The site on this MmgE/PrpD family protein from Cryptosporangium poses a mixed chemical problem. Its strands and loops set aromatic rings beside arginines, acidic side chains and glycines that leave the backbone exposed, so a binder must cover greasy surface without stranding charges.

Target sequence: MTPSSPYGPASFAEVYPDVVAAGSLATALGRAAADAGLDLGEIQAADPMVVLEWAEVRSVTPEGRPLWVRTTPFERVFGIDGRSHDGQRLRGGTSDLTEVARAAAAWRSGATFEEIRRAAAFLLP

Starting nanobody: QVQLVESGGGLVQAGGSLRLSCAASGFTDDIWFAHWYRQAPGKEREWVAAILTIRDSTHYADSVKGRFTISRDNAKNTVYLQMNSLKPEDTAVYYCNVELSRYGGRTEHYWGQGTQVTVSA

Predicted structure:
Amino acid sequence: MTPSSPYGPASFAEVYPDVVAAGSLATALGRAAADAGLDLGEIQAADPMVVLEWAEVRSVTPEGRPLWVRTTPFERVFGIDGRSHDGQRLRGGTSDLTEVARAAAAWRSGATFEEIRRAAAFLLP
Amino acid sequence: QVQLVESGGGLVQAGGSLRLSCAASGFTDDIWFAHWYRQAPGKEREWVAAILTIRDSTHYADSVKGRFTISRDNAKNTVYLQMNSLKPEDTAVYYCNVELSRYGGRTEHYWGQGTQVTVSA
């Protein structure tokens, strides 16, 4: 099937070689976290059919909504979407999985939105 | 819910310019990408340009790079396609498309009805 793709001419592997090498976004994020000395708990794919493109960082509460991480097309940007402990929308994009890991670790620690943004300046206000 | 209305199409001579608009209403805060596609007579729909809303970064098909510019105006929830140096090969119906990204890994696409662009020699 020929992709008349919103990803343009660049292949996924050209944009995200580390994710491809890791075999999944969850594994790539976990490696970035470990390299930075951060513990993100369990990181899973949202759907086994999209393991390169989506990952979920589990909430510290079993019923809590996960923090989602996705690749984006065209250029190297990892987007995140979630909700802080104090109820604010966590949304932003960065080319650096270590920055994603820092945001996720702060979020898992129970930090407020403003505290998370201090750790992760890429997050939108 | 999300509604997309394109405008700005028309007839123009080669070398001319047009500006297409796509007015979006509804859940614009959930839009991750806005796109323009086009479909020429007898051809399959092809991707033209995209803008990633969280970074305002832009991307173009090779056939339009340097001639077309996608942009948006957050205050008006409107996406634009500025088309310069138009060629007869640009003749097509142009469609606006937005991607919503929702929790649970689902992506939903919404399409406008299209606006005709005709470029005469």
């Amino acid at each position: 099937m020929t992709p008349s793709s919103p990803y343009g001419p660049a292949s996924f592997a050209e944009v995200y070689p580390d994710v491809v090498a890791a075999g999944s976004l969850a594994t790539a994020l976990g490696r970035a976290a470990a390299d930075a000395g951060l513990d993100l708990g369990e990181i899973q794919a949202a759907d086994p059919m999209v393991v390169l493109e989506w990952a979920e960082v589990r909430s510290v509460t079993p019923e809590g909504r996960p923090l989602w991480v996705r690749t984006t097309p065209f250029e190297r940007v990892f987007g995140i979407d979630g909700r802080s402990h104090d109820g604010q929308r966590l949304r932003g994009g960065t080319s650096d999985l270590t920055e994603v890991a820092r945001a996720a670790a702060a979020w898992r620690s129970g930090a407020t939105f403003e505290e998370i943004r201090r750790a992760a300046a890429f997050l939108l206000p | 819910q999300v509604q997309l209305v394109e405008s700005g199409g028309g007839l123009v001579q080669a070398g001319g310019s047009l500006r297409l608009s796509c007015a979006a209403s509804g859940f614009t805060d959930d839009i991750w990408f806005a796109h323009w596609y086009r479909q020429a007579p007898g051809k399959e729909r092809e991707w033209v340009a995209a803008i990633l809303t969280i970074r305002d970064s832009t991307h173009y098909a090779d056939s339009v790079k340097g001639r077309f510019t996608i942009s948006r105006d957050n205050a008006k929830n409107t996406v634009y396609l500025q088309m310069n140096s138009l060629k007869p090969e640009d003749t097509a119906v142009y469609y606006c498309n937005v991607e919503l990204s929702r929790y649970g890994g689902r992506t939903e696409h919404y399409w406008g009805q299209g606006t005709q662009v005709t470029v005469s020699a």

Residues are numbered sequentially along each chain, not by an antibody scheme. Every structure and outcome here is a computed prediction, untested by experiment. Each step makes substitutions in the binder's running best and is compared with it.

Q: In the computational model, does Ala50Asp + Leu52Val tighten or loosen the complex?

A: It loosens it greatly, and no reliable pose emerges. In CDR2, Ala50 originally rests on target Phe74 and Leu52 on target Val77. Burying a charge against an aromatic ring is a plausible cause, though the two substitutions are not separated.

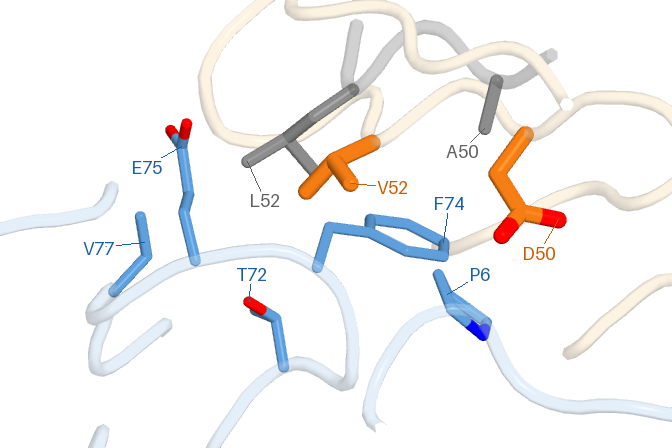
Ala50Asp + Leu52Val near target Phe74 and Val77, with old side chains gray, new ones orange and target residues blue. The close-ups each come from a single predicted structure, whose polar contacts are dashed; only those that persist from model to model count as bonds in the text.

Q: Hypothetically, would Gly104Trp make binding worse or better?

A: Worse, by prediction. This CDR3 glycine grazes target Ala46 and Trp68. Tryptophan lies against target Glu53 instead, and the binder's Tyr103 loses target Trp68, suggesting that the bulk displaces the loop.

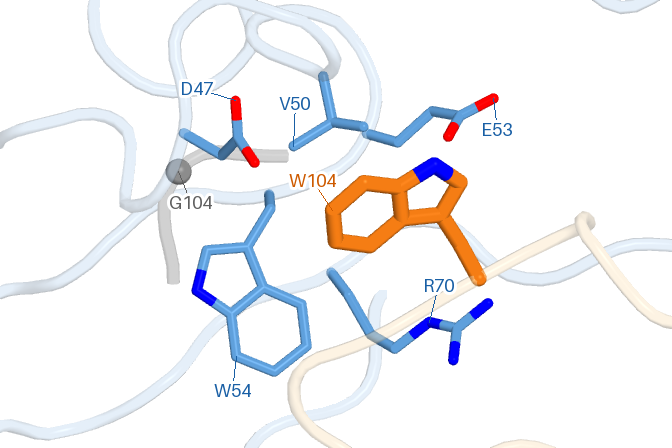
Gly104Trp near target Glu53 and Trp54, with the old binder laid onto the new pose.

Q: Could Arg55Val + Ser101Val + Gly104Pro weaken the modelled interaction?

A: Unlikely; it should strengthen it, and this becomes the running best. In CDR2, Val55 keeps target Val77 and adds Gly93. In CDR3, Val101 trades a hydrogen bond to target Arg70 for contact with Trp54, while Pro104 settles against target Ala46, Trp54 and Trp68. Compact nonpolar side chains seem to suit these surfaces, but the credit is shared.

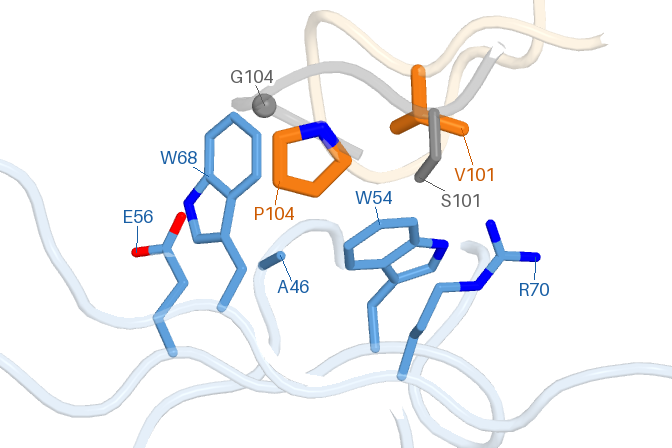
Ser101Val and Gly104Pro near target Ala46, Trp54, Trp68 and Arg70.

Q: Does Gly105Pro undermine the running best's predicted binding?

A: No, it keeps pace, but is not adopted. Gly105 only brushes the target, whereas Pro105 takes over target Ala46, Trp54 and Trp68 from the binder's Pro104. One proline apparently just stands in for the other.

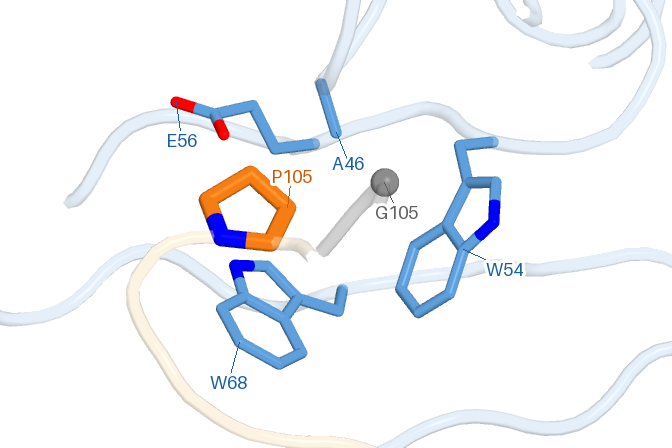
Gly105Pro near target Ala46, Trp54 and Trp68, with the old binder laid onto the new pose.

Q: Good or bad for predicted binding: Asp29Glu + Ile54Ala + Val101Ile?

A: Bad. In CDR1, Glu29 loses the aspartate's light touch on target Arg89 and Arg91. In CDR2, Ala54 keeps target Gly92 but lets go of Gly93, while Ile101 adds target Trp68. Alanine may be too short to cover the glycines.

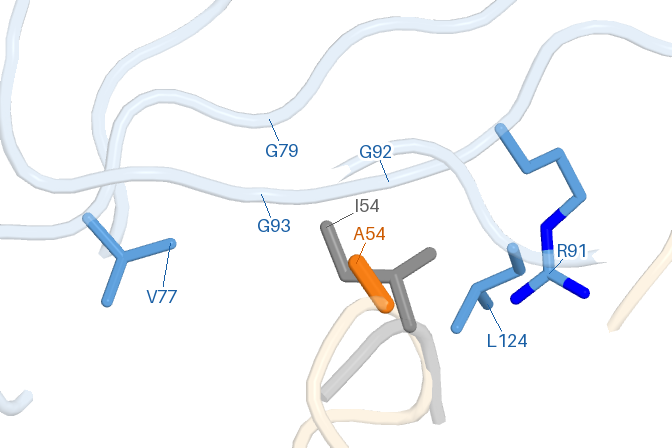
Ile54Ala near target Gly92 and Gly93.

Q: Does Trp47Thr reduce the binder's computed affinity?

A: Yes, it reduces it. This framework tryptophan lies against target Pro6 and Phe74. Threonine hydrogen-bonds to the backbone of target Pro6 and reaches Tyr7, but abandons Phe74. The new contacts probably cannot replace the broad ring.

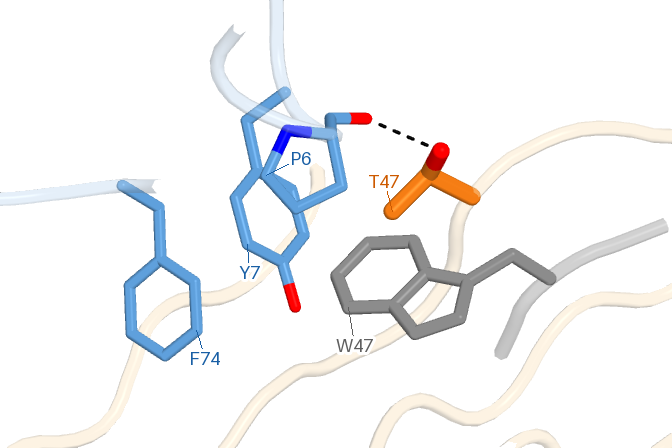
Trp47Thr near target Pro6, Tyr7 and Phe74.

Q: In the model, does Ala50Pro + Leu52Ile + Gly105Asp tighten or loosen the complex?

A: Neither, so the running best stays. Pro50 still meets target Phe74, Ile52 swaps target Val77 for Glu75, and Asp105 finds no lasting partner. The pose moves, and the binder's Trp47 and His59 gain contacts that may offset CDR3's loss of target Ala46 and Trp54.

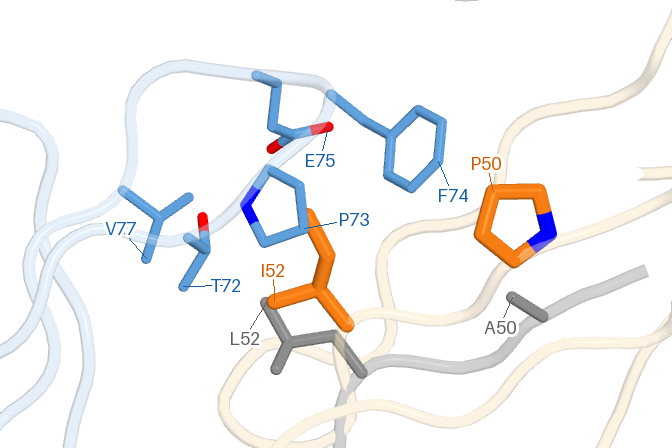
Ala50Pro and Leu52Ile near target Phe74, Glu75 and Val77.

Q: Hypothetically, would Pro104Leu make binding worse or better?

A: Worse, in the model. Proline fits against target Ala46, Trp54 and Trp68, while leucine only skims target Glu56 and Trp68. Being nonpolar seems insufficient here; the compact, rigid ring probably matters.

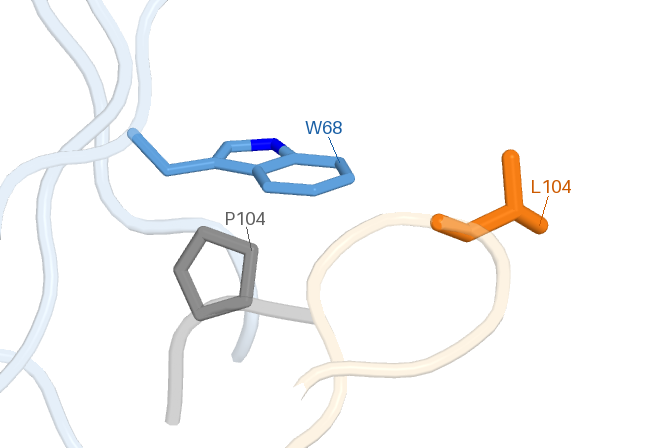
Pro104Leu near target Trp68, with the old binder laid onto the new pose.

Q: Could Val101Ile weaken the predicted interaction?

A: Unlikely; it should stay similar, and valine is retained. Isoleucine keeps target Trp54 and adds Trp68 and Arg70 without evident benefit. This suggests that the earlier setback with Asp29Glu + Ile54Ala + Val101Ile comes from the other two substitutions.

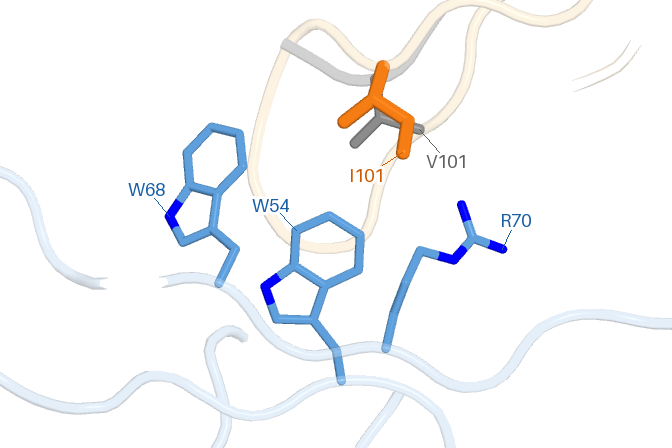
Val101Ile near target Trp54, Trp68 and Arg70.

Q: Does Val101Ile + Arg102Lys undermine the running best's modelled binding?

A: No, it holds level, and neither is kept. Ile101 again adds target Trp68, which arginine and lysine at CDR3 position 102 both merely graze. So marginal a contact seems indifferent to which cation makes it.

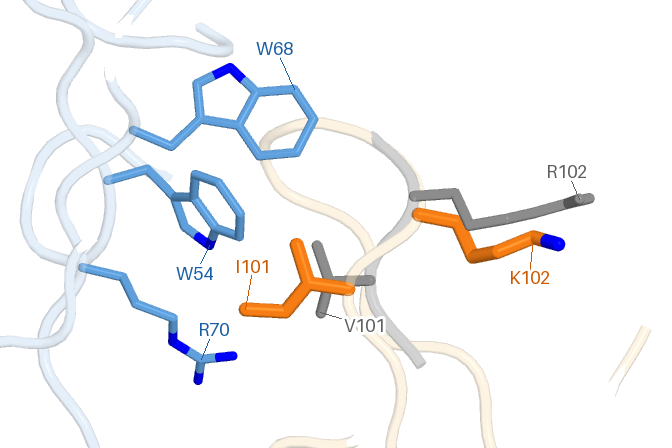
Val101Ile + Arg102Lys near target Trp54 and Trp68.

Q: Good or bad for computed binding: Asp29Trp?

A: Bad. Aspartate sits loosely by target Arg89 and Arg91, whereas tryptophan spreads over target Arg65, Asp81 and Arg89. The added contact does not explain the decline; a short acidic side chain may simply suit this charged patch better.

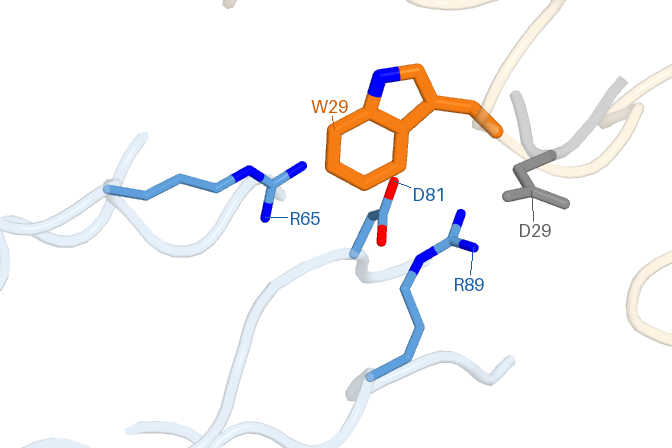
Asp29Trp near target Arg65, Asp81 and Arg89.

Q: Does Asp30Lys + Ile54Glu + Pro104Ile reduce predicted affinity?

A: Yes, it does. In CDR1, Lys30 replaces a salt bridge to target Arg89 with a like charge. Glu54 trades packing on target Gly92 and Gly93 for a backbone hydrogen bond to Gly92, and Ile104 loses target Ala46 and Trp54. The pose shifts, and any of the three could be responsible.

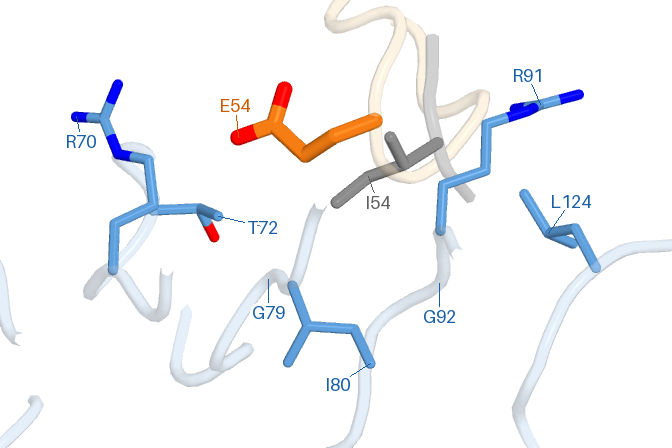
Ile54Glu near target Arg91 and Gly92.

Q: In the model, does Ala34Thr + Thr107Ile tighten or loosen the complex?

A: It tightens it, and both are carried forward. CDR1 position 34 has no stable target contact before or after, and Ile107 in CDR3 newly brushes target Arg70. The binder's Glu99 gains a salt bridge to that arginine, but the same bridge appears with Asp29Trp, so contacts alone leave the gain unexplained.

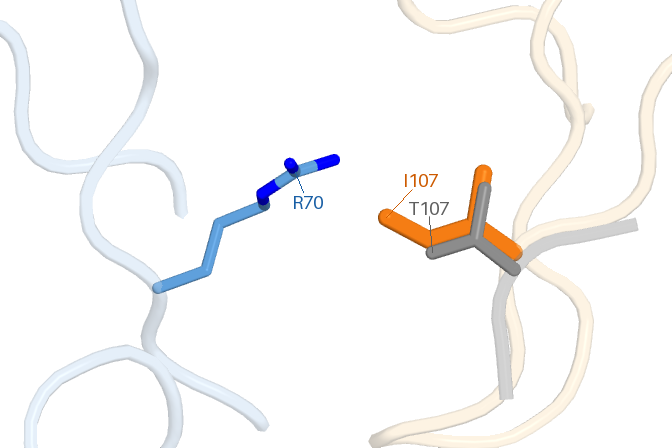
Thr107Ile near target Arg70.

Q: Hypothetically, would Val55Phe make binding worse or better?

A: Far worse, by prediction. Phenylalanine keeps target Val77 and Gly93 and adds Thr72, Gly79 and Gly92. However, the binder's Asp30 loses its salt bridge to target Arg89, and Asp29 its backbone hydrogen bond to target Arg91. The ring may wedge CDR1 out of position.

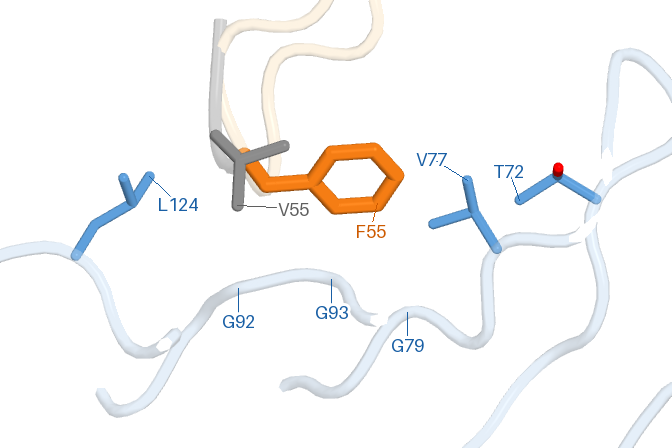
Val55Phe near target Val77, Gly92 and Gly93, with the old binder laid onto the new pose.

Q: Could Asp30Asn + Ile54Leu weaken the modelled interaction?

A: Yes, it likely weakens it. Neutral Asn30 avoids repelling target Asp81 but forfeits the salt bridge to Arg89. Leu54 gains target Arg91 while losing Gly93 and Leu124. Lost charge, altered branching or both could account for it.

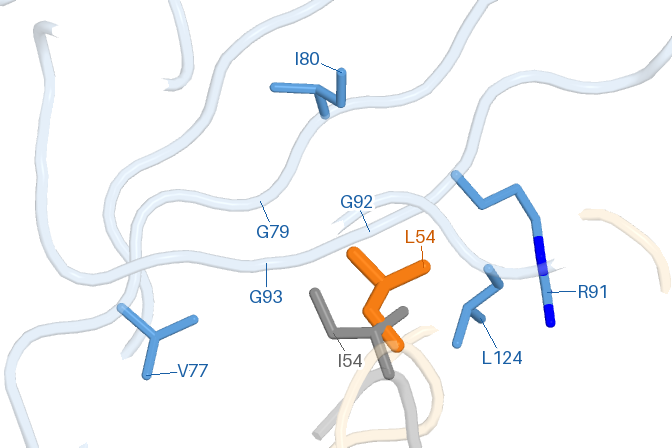
Ile54Leu near target Arg91, Gly93 and Leu124.

Q: Does Leu52Asn undermine the running best's predicted binding?

A: No, it builds on it, and is adopted. Leucine presses on target Thr72 and Val77, which asparagine hardly reaches. The binder resettles: its Val101 gains target Trp68 and Asp81, its Trp32 gains target Ile80, and its Asp30 moves clear of target Asp81's like charge. The benefit is probably indirect, through this new seating.

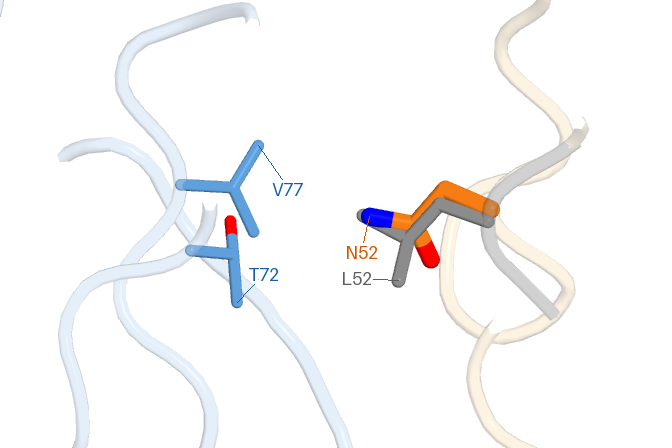
Leu52Asn near target Thr72 and Val77.

Q: Good or bad for modelled binding: Ile54Gln + Gly105Leu + Arg106Lys?

A: Very bad. Gln54 keeps target Arg91 but loses Gly92 and Leu124. In CDR3, Arg106 lies along target Ala46, Trp54 and Trp68, hydrogen-bonds to Ala46's backbone and forms a salt bridge with target Asp47; lysine holds none of these. The previously idle position 105 takes over the packing as leucine, but cannot supply those polar bonds, which may explain part of the drop.

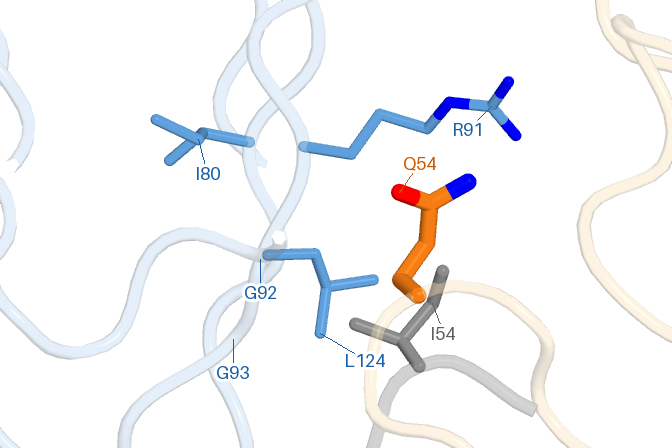
Ile54Gln near target Arg91, Gly92 and Leu124.

Q: Does Asp30Gly + Ile54Thr + Arg106Lys reduce computed affinity?

A: Yes, it reduces it. Gly30 gives up the salt bridge to target Arg89, although the binder's Asp29 picks it up. Thr54 loses target Leu124, and Lys106 again disengages. Lysine may lack the flat, hydrogen-bonding tip needed here, though this substitution is never isolated.

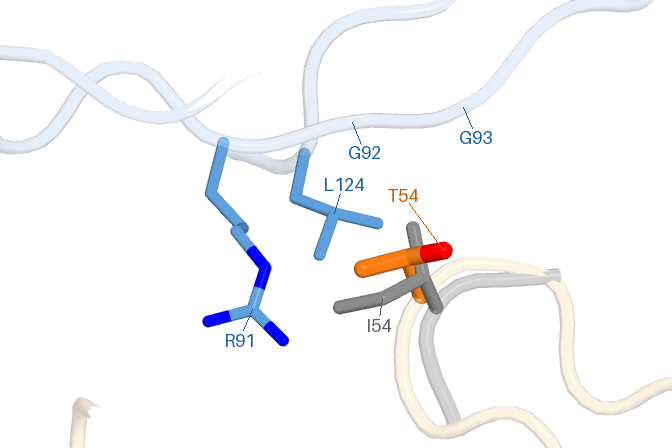
Ile54Thr near target Arg91, Gly92 and Leu124.

The overall best carries Ala34Thr + Leu52Asn + Arg55Val + Ser101Val + Gly104Pro + Thr107Ile. It is predicted to bind far better than the start, with a confidently modelled interface.

Final nanobody: QVQLVESGGGLVQAGGSLRLSCAASGFTDDIWFTHWYRQAPGKEREWVAAINTIVDSTHYADSVKGRFTISRDNAKNTVYLQMNSLKPEDTAVYYCNVELVRYPGRIEHYWGQGTQVTVSA

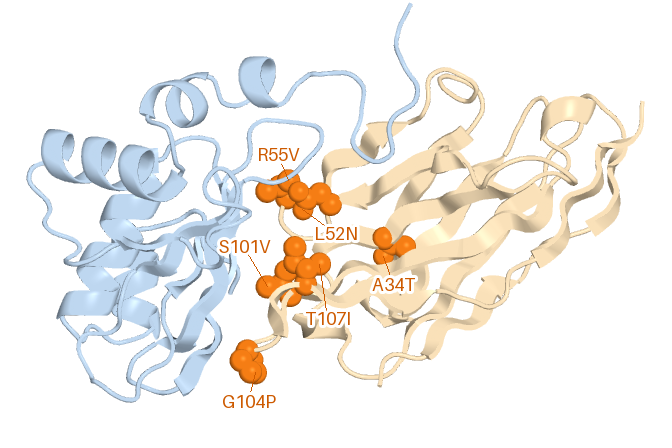
The whole final complex, with the target pale blue, the binder pale orange and side chains that differ from the start as orange spheres.

The predictions favor a binder that surrounds target Phe74 with Phe33, Trp47, His59 and a small nonpolar residue at 50, and lays Trp32 across the strands at target Arg70 and Ile80. Near target Gly92 and Gly93 they favor branched aliphatic side chains, Ile54 and Val55, with the smaller, polar Asn52 in place of leucine nearby. Target Trp54 and Trp68 are covered by the binder's Val101, Tyr103, Arg106 and Ile107, in a loop that seems to benefit from proline at 104.

Charges are best paired: binder Asp30 with target Arg89, binder Glu99 with target Arg70, and binder Arg106 with target Asp47. Every replacement of binder Asp30, Ile54 or Arg106 accompanies weaker predicted binding, though always alongside other substitutions. The predictions argue against large rings at binder positions 29, 55 and 104, against shrinking Trp47, and tentatively against a charge at 50. Added contact is a poor bargain when it costs the interactions that already seat the binder.